The target, an acyl-CoA thioesterase from Arcobacteraceae: MAKEKRDLPTKVKLTMLMTPSMANFSGVNVHGGEILKLLDQVAYACATQYCKTYVVTLSSDLVLFKNPIKVGSLVTFKAKINYTGTTSMEIGIKVISTDVKTKEKIHTNTCYFTMISVDENMKPKPVPKYIPITKKEKQRYKGALKRRKFRENLQNKS

The starting minibinder, 71 residues long: MSKLKVTYKDGDDDREINFGKDNGPTVTEENGWVVIHAKAPYPDPDVKNPSELVDYYFIIKKEYVKSIEEQ

Co-folded model of the target and the binder:
Amino acid sequence: MAKEKRDLPTKVKLTMLMTPSMANFSGVNVHGGEILKLLDQVAYACATQYCKTYVVTLSSDLVLFKNPIKVGSLVTFKAKINYTGTTSMEIGIKVISTDVKTKEKIHTNTCYFTMISVDENMKPKPVPKYIPITKKEKQRYKGALKRRKFRENLQNKS
Amino acid sequence: MSKLKVTYKDGDDDREINFGKDNGPTVTEENGWVVIHAKAPYPDPDVKNPSELVDYYFIIKKEYVKSIEEQ
């Protein structure tokens, strides 16, 4: 209880019905751009709730959509803080599609957003340090460190 | 079969992300995003073998992209 009162919020969940206006050319699958827009919004909400500043999206890591998201499904986005750098945050977002008739749930993907806290001049601003406590939080934190190292190995260090 | 180099802004810094020919990189644009796909040994928790190449997407807002160079 004391921890809950002093803890910064680290999670956001959003559930939305996928409407026909979101469809791609097939008419039955949601356009990837619509999904990216929602992911960006959820990442923003999660990051800004945590750091109490305006935030901007730098990038997202996504590994393979194995299942397309269908129009008419109920899609849940579960966002969590995984890691903080000095001014950056990694937000992990789990995407689950639910068929409203059958109630079947499909974990369609997980993605990782790098969000930057900024001041009114769009300059990076320090964020509160995230300290993982539970085994799951520590595991997600270690995963974030591996992803940061992977991205650094792809980036030119000069 | 080209190398891909993308230069982008990260605050006041310029950063590069590079993929070699063996990663099979491609670049597309979607609704204000630059989407880079490559086969890479991404540390995904759902991938058991850390050396396994997976379909990796690096997605960045177009407004931060300074250049895209294919060779």
């Amino acid at each position: 209880m004391a921890k809950e009162k002093r803890d910064l919020p680290t999670k956001v969940k959003l559930t939305m019905l996928m409407t026909p206006s979101m469809a791609n050319f097939s008419g039955v699958n949601v356009h990837g751009g619509e999904i990216l827009k929602l992911l960006d919004q959820v990442a923003y909400a999660c990051a800004t709730q945590y750091c109490k500043t305006y935030v901007v999206t730098l990038s997202s890591d996504l590994v393979l959509f194995k299942n397309p998201i269908k129009v008419g499904s109920l899609v849940t986005f579960k966002a969590k803080i995984n890691y903080t750098g000095t001014t950056s945050m990694e937000i992990g977002i789990k995407v689950i599609s639910t068929d409203v008739k059958t109630k079947e749930k499909i974990h369609t993907n997980t993605c990782y957003f790098t969000m930057i806290s900024v001041d009114e001049n769009m300059k990076p601003k320090p964020v509160p340090k995230y300290i993982p406590i539970t085994k799951k939080e520590k595991q997600r934190y270690k995963g974030a460190l591996k992803r940061r190292k992977f991205r650094e190995n792809l980036q030119n260090k000069s | 079969m080209s190398k891909l180099k993308v230069t982008y802004k990260d605050g006041d810094d310029d950063r590069e992300i590079n993929f070699g020919k063996d990663n099979g990189p491609t670049v597309t644009e979607e609704n204000g995003w630059v989407v880079i796909h490559a086969k890479a040994p991404y540390p995904d928790p759902d991938v058991k073998n850390p050396s396994e190449l997976v379909d990796y997407y690096f997605i960045i807002k177009k407004e931060y992209v300074k250049s895209i160079e294919e060779q």

The site centred on a target strand, where Ser60, Leu62 and Leu64 formed backbone hydrogen bonds with the binder's fifth strand. Target helices contributed Leu36 and Asp40, along with a patch around Arg147 and Phe150 that met a binder loop. All structures, and every effect of a change on binding, were computed rather than measured.

Trial 1 changed binder Glu30 to Met, at a third-strand position with no stable target contact. The modeled change appeared to leave binding unaffected. Met30 found no partner either, which probably explained the indifference, and the starting design remained the running best.

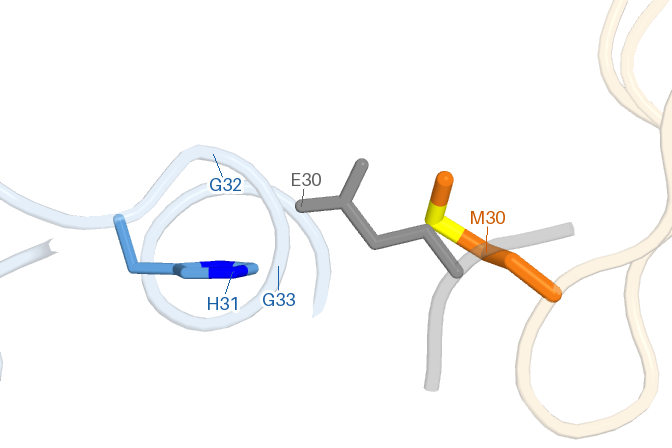
Glu30 to Met near target His31, Gly32 and Gly33, with the old side chain gray, the new one orange and target residues blue. Throughout, dashed lines are the polar contacts of just the one model drawn; the discussion ignores those that don't recur across predictions.

Trial 2 changed Tyr56 to Asn in the fifth strand, where the tyrosine hydrogen-bonded to target Asp61 and lay against it and Phe150. Carrying Asn56, the binder was predicted to bind worse than the running best. No reliable pose emerged; the shorter amide presumably could not span both partners.

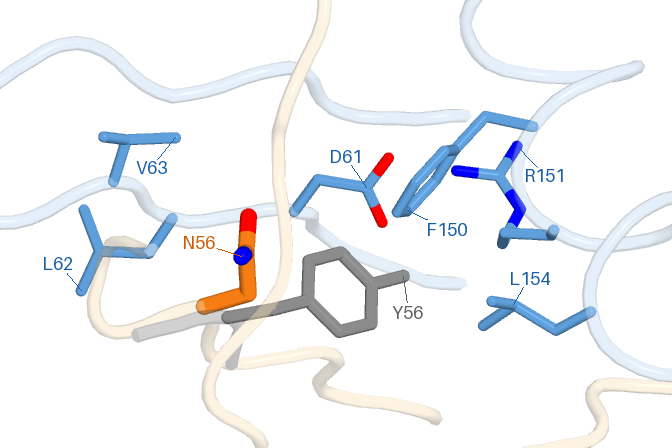
Tyr56 to Asn, with target Asp61, Val63 and Phe150.

Trial 3 combined Arg15 to Thr, Tyr42 to Gln, Asp55 to Val and Phe58 to Leu. In the binder loop, Tyr42 had hydrogen-bonded to target Asp61 and touched Val63, Arg147 and Phe150. On the strands, Arg15 had grazed target Gln155, Asp55 had paired with target Leu64, and Phe58 had met target Ser59. This form was expected to grip far less tightly. It could not be placed confidently, and losing the ring at 42 was only one possible cause.

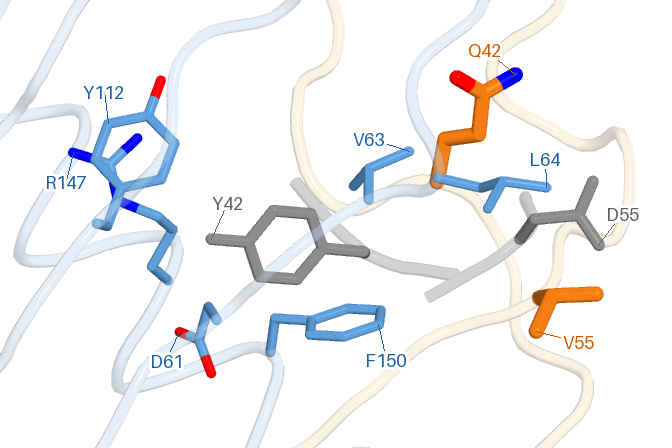
Tyr42 to Gln and Asp55 to Val, with target Asp61, Leu64 and Phe150.

Trial 4 changed Trp33 to Tyr in the fourth strand, where the indole rested on target Leu36, Asp40 and Thr57. In the model, binding appeared about the same, and Trp stayed. Tyr33 only brushed target Asp40, suggesting that the indole's broad contact was dispensable.

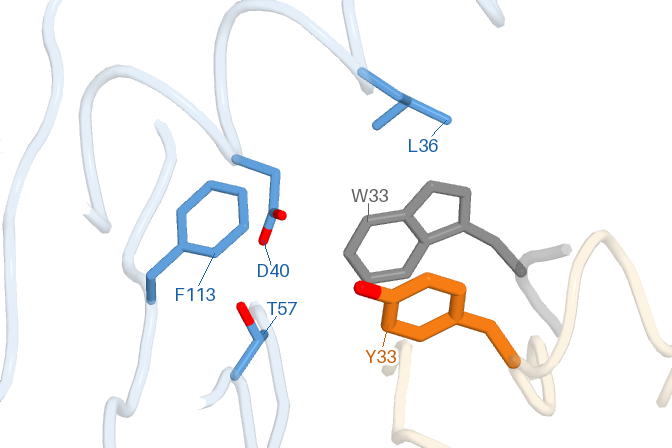
Trp33 to Tyr, with target Leu36, Asp40 and Thr57.

Trial 5 paired Pro43 to Gln with Tyr56 to Val. The loop proline had sat against target Lys146, Arg147 and Phe150, and the tyrosine against target Asp61 and Phe150. With both changes, the binder was predicted to bind worse. Its pose was uncertain, perhaps because both changes disturbed the packing around target Phe150.

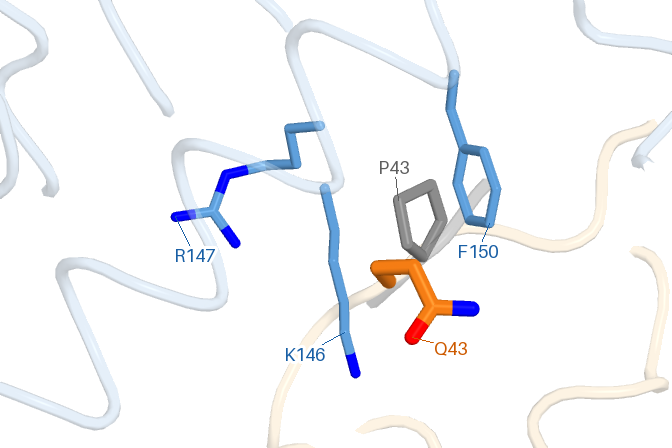
Pro43 to Gln, with target Lys146, Arg147 and Phe150.

Trial 6 changed Asp12 to Trp and Phe19 to Glu. The loop aspartate had formed a salt bridge with target Lys123, and the second-strand phenylalanine had touched target Leu154. This form's computed grip was weaker. No dependable pose showed why, though setting a charge beside a leucine could have been costly.

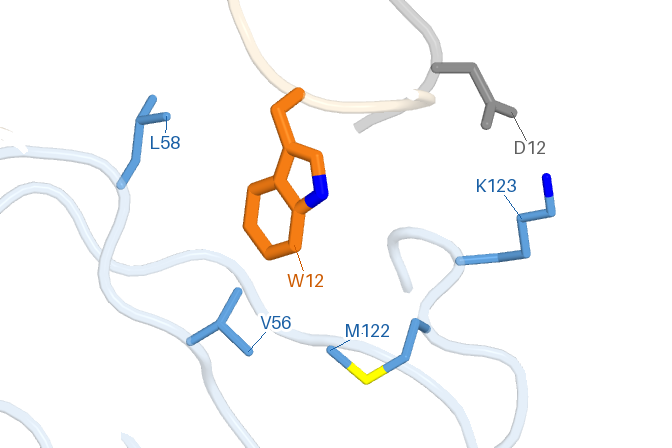
Asp12 to Trp, laid onto the earlier design's pose, with target Leu58, Met122 and Lys123.

Trial 7 changed Trp33 to Glu, opposite target Leu36, Asp40 and Thr57, and Asp55 to Trp, where the backbone paired with target Leu64. Modeled binding appeared essentially unchanged, and neither was kept. The binder shifted, leaving Glu33 without a steady partner and Trp55 skimming target Val63 and Leu64. New salt bridges to target Arg148 and Glu152 may have offset the losses.

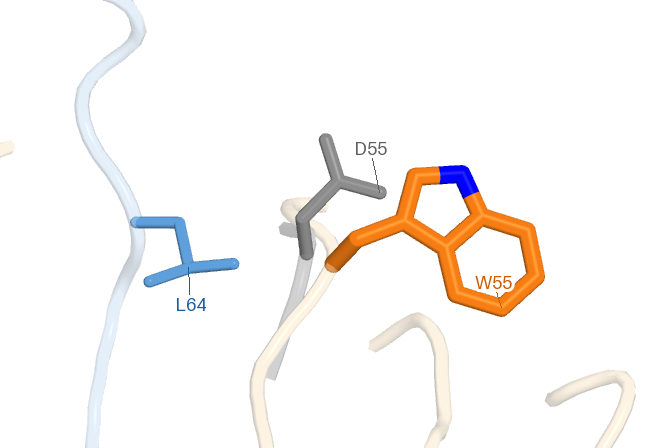
Asp55 to Trp, with target Leu64.

Trial 8 combined Arg15 to Lys, Glu16 to Thr, Tyr42 to Pro and Tyr57 to Asp. On the target, these had respectively grazed Gln155, paired with Asn156, filled the patch between Asp61 and Phe150, and covered Leu62 and Leu64. Carrying all four, the binder was predicted to bind worse. In a shifted pose, Pro42 had no steady contact and Asp57 kept only its backbone bond to target Leu62, so lost packing was a plausible cause.

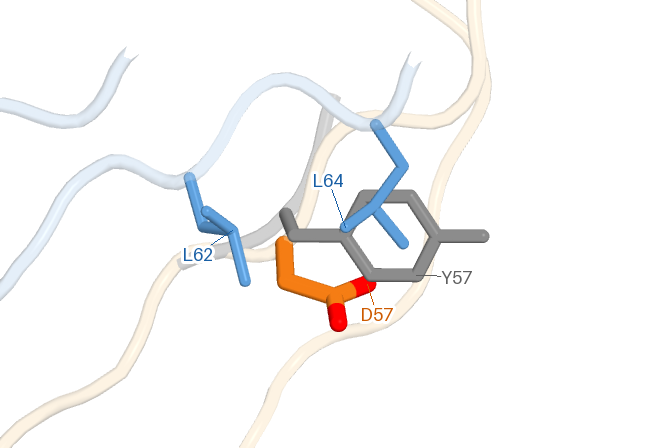
Tyr57 to Asp, with target Leu62 and Leu64.

Trial 9 changed Phe58 to Tyr, where the fifth strand touched target Ser59. The Tyr58 form was expected to grip about as tightly, and was not retained. It hydrogen-bonded to Ser59 and reached target Asp61 and Arg151, but the new bond may only have repaid the cost of taking a hydroxyl out of water.

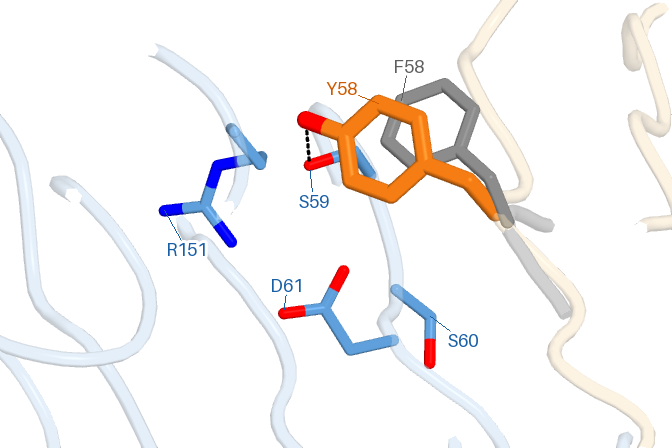
Phe58 to Tyr, with target Ser59, Asp61 and Arg151.

Trial 10 changed Tyr42 to Phe, at the loop residue that hydrogen-bonded to target Asp61 and touched Val63, Arg147 and Phe150. The modeled change appeared to enhance binding, and this design became the running best. Phe42 lost the hydrogen bond but kept the packing and added target Tyr112. The position seemed to suit a purely nonpolar ring, although contacts also changed elsewhere.

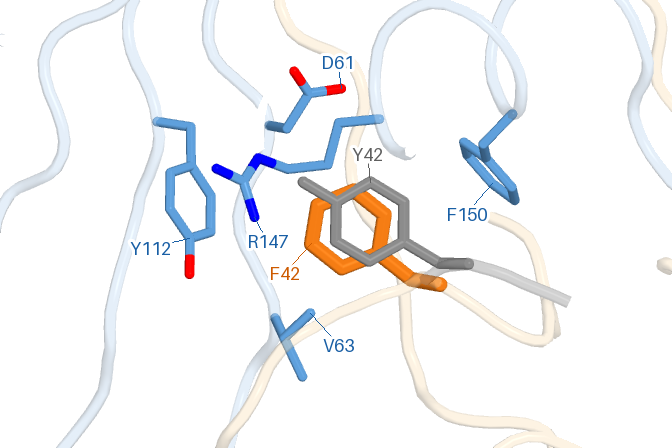
Tyr42 to Phe, with target Asp61, Val63, Tyr112, Arg147 and Phe150.

Trial 11 combined Asp10 to Leu, Phe42 to Leu, Asp44 to Asn and Tyr64 to Leu. Binder Asp10 and Tyr64 had touched target Leu58, Asp44 had hydrogen-bonded to target Tyr112, and Phe42 had filled the patch just described. This binder was predicted to bind far worse than the running best. It had no trustworthy pose; the missing ring at 42 was again a suspect, but was not isolated.

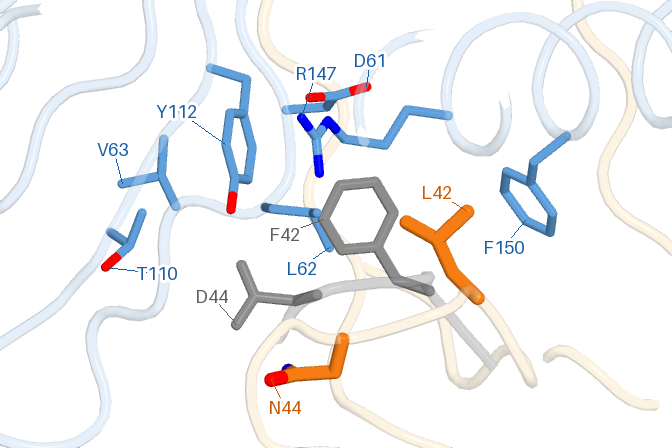
Phe42 to Leu and Asp44 to Asn, with target Val63, Tyr112 and Phe150.

Trial 12 combined Tyr8 to Phe, Pro43 to Glu, Asp44 to Gln and Tyr56 to Phe. Their respective target partners had been Leu58, the helix around Arg147, Tyr112, and Asp61 with Phe150. The computed grip of this form was far weaker. With no reliable pose, a loosened loop and the missing hydroxyl at 56 both remained possible explanations.

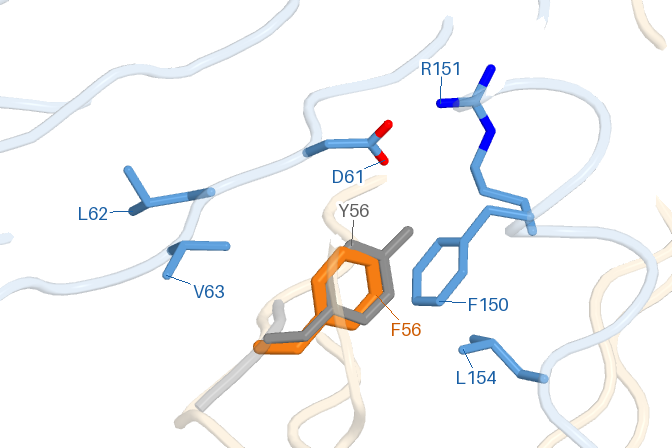
Tyr56 to Phe, with target Asp61 and Phe150.

Trial 13 changed Tyr56 to Gln, again opposite target Asp61 and Phe150. In the model, this appeared to impair binding severely. The binder could not be placed with confidence, suggesting, as with Asn, that a hydrogen-bonding amide could not replace the phenol ring.

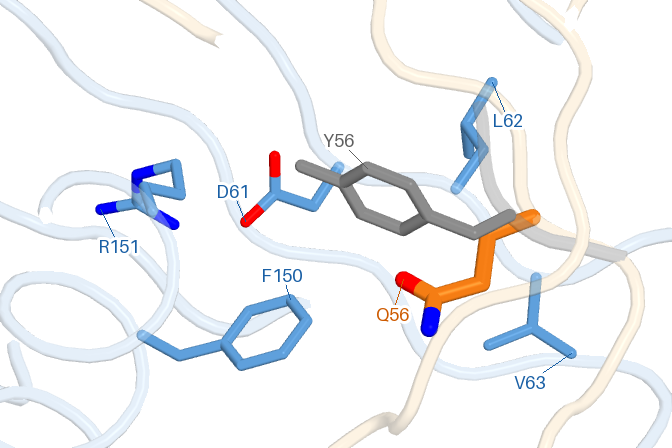
Tyr56 to Gln, with target Asp61, Phe150 and Arg151.

Trial 14 changed Glu16 to Arg and Ala40 to Trp. The glutamate had brushed target Arg151 and Glu152, and the fourth-strand alanine had touched target Phe150. Carrying both, the binder was predicted to bind worse. Arg16 made a backbone bond to target Glu152, and Trp40 met target Phe150 while binder Tyr56 lost that contact. The bulky indole may have displaced a more useful interaction.

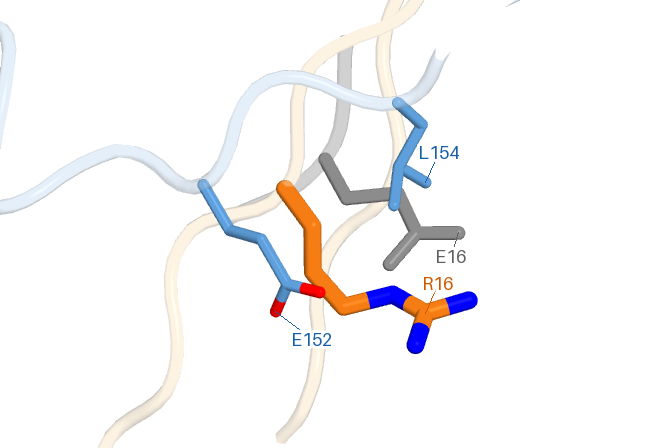
Glu16 to Arg, with target Glu152 and Leu154.

Trial 15 changed Tyr57 to Ala and Ile59 to Ala. These fifth-strand residues had made backbone bonds to target Leu62 and Ser60 respectively, with the tyrosine also covering target Leu62 and Leu64. The double-alanine form was expected to grip more tightly, and became the running best. Those contacts all survived, and binder Lys61 regained a salt bridge to target Asp40. Smaller side chains perhaps let the strands settle together, though neither change could be credited alone.

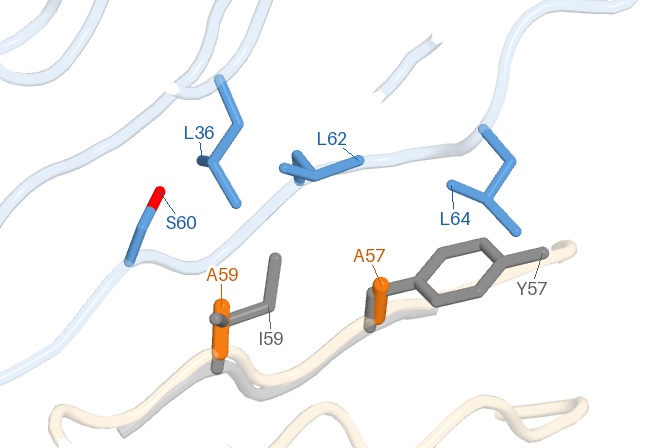
Tyr57 to Ala and Ile59 to Ala, with target Leu36, Ser60, Leu62 and Leu64.

Trial 16 changed Ala59 to His, where the alanine made only its backbone bond to target Ser60. The modeled change appeared to impair binding, so Ala stayed. His59 kept the bond and added contact with target Leu36 and Leu62, but a larger, polar ring probably sat poorly between leucines.

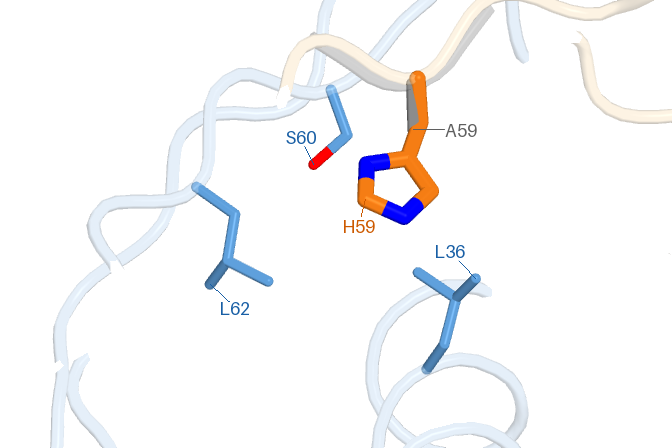
Ala59 to His, with target Leu36, Ser60 and Leu62.

Trial 17 combined Arg15 to Lys, Trp33 to Phe, Asp44 to Ser and Tyr64 to Phe. Arg15 had formed a salt bridge with target Glu152 near Arg148, and Trp33 had touched target Leu36, Asp40, Thr57 and Phe113. Binder Asp44 and Tyr64 had met target Val63 and Leu58 respectively. Carrying these changes, the binder was predicted to bind better, and all four were kept. Phe33 held every partner but Phe113, Phe64 added target Val56, Ser44 grazed target Tyr112, and Lys15 lost the salt bridge. A better nonpolar fit may have helped, but the contributions could not be separated.

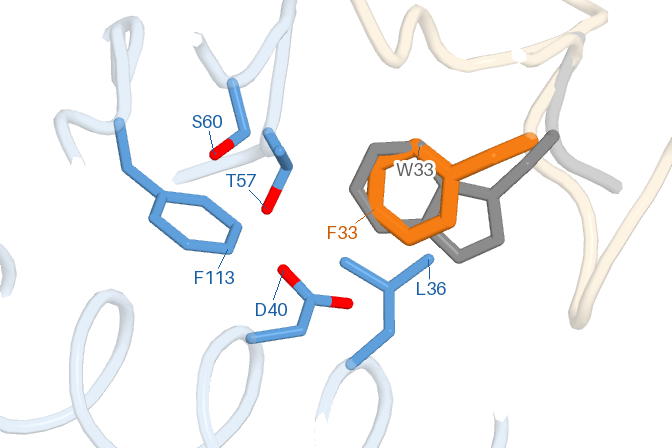
Trp33 to Phe, with target Leu36, Asp40, Thr57 and Phe113.

Trial 18 combined Asp10 to His, Ala40 to Ile, Ser44 to His and Tyr56 to Val. On the target, these had respectively touched Leu58, met Phe150, grazed Tyr112, and bridged Asp61 and Phe150. This form was expected to grip far less tightly. His10 and Ile40 kept their partners, and His44 hydrogen-bonded to target Tyr112 and reached Val63 and Thr110. Val56, however, only skimmed target Leu62 and Val63, and the earlier single changes made the lost tyrosine the likeliest cause.

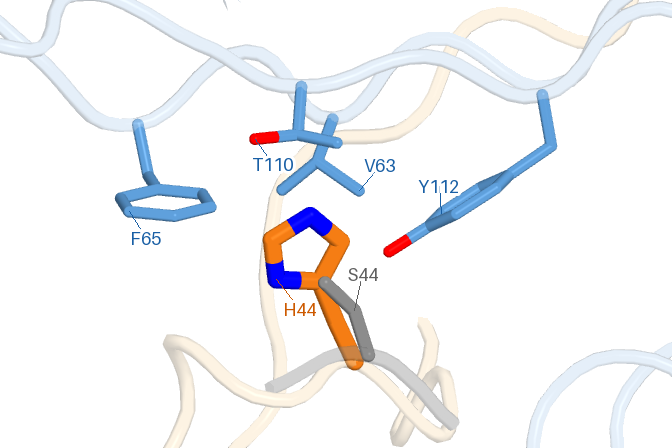
Ser44 to His, with target Val63, Thr110 and Tyr112.

The best design overall came from trial 17 and was predicted to bind far better than the start, with a confidently modeled interface. It carried Lys15, Phe33, Phe42, Ser44, Ala57, Ala59 and Phe64: MSKLKVTYKDGDDDKEINFGKDNGPTVTEENGFVVIHAKAPFPSPDVKNPSELVDYAFAIKKEFVKSIEEQ

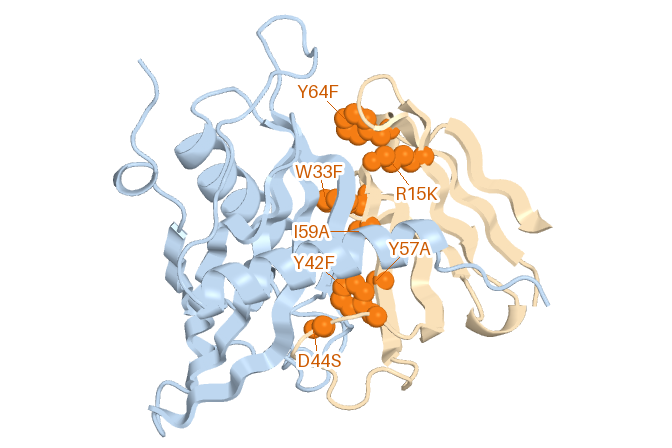
The final complex, with the target pale blue, the binder pale orange and side chains that differ from the start as orange spheres.

The predictions favored a binder whose backbone at 55, 57, 59 and 61 paired with the target strand from Leu64 to Leu58, with small side chains at 57 and 59. They favored Tyr56 across target Asp61 and Phe150, and a nonpolar aromatic at binder 42, with Pro43 beside it against the helix. Phe suited 33 and 64 as part of a combined change, though 33 also tolerated other residues. They argued against amides at 56 and His at 59 and, less certainly because changes came together, against other replacements of Tyr56, nonaromatic residues at 42, bulk at 40 and loss of Pro43. Extra contacts alone did not reliably improve predicted binding.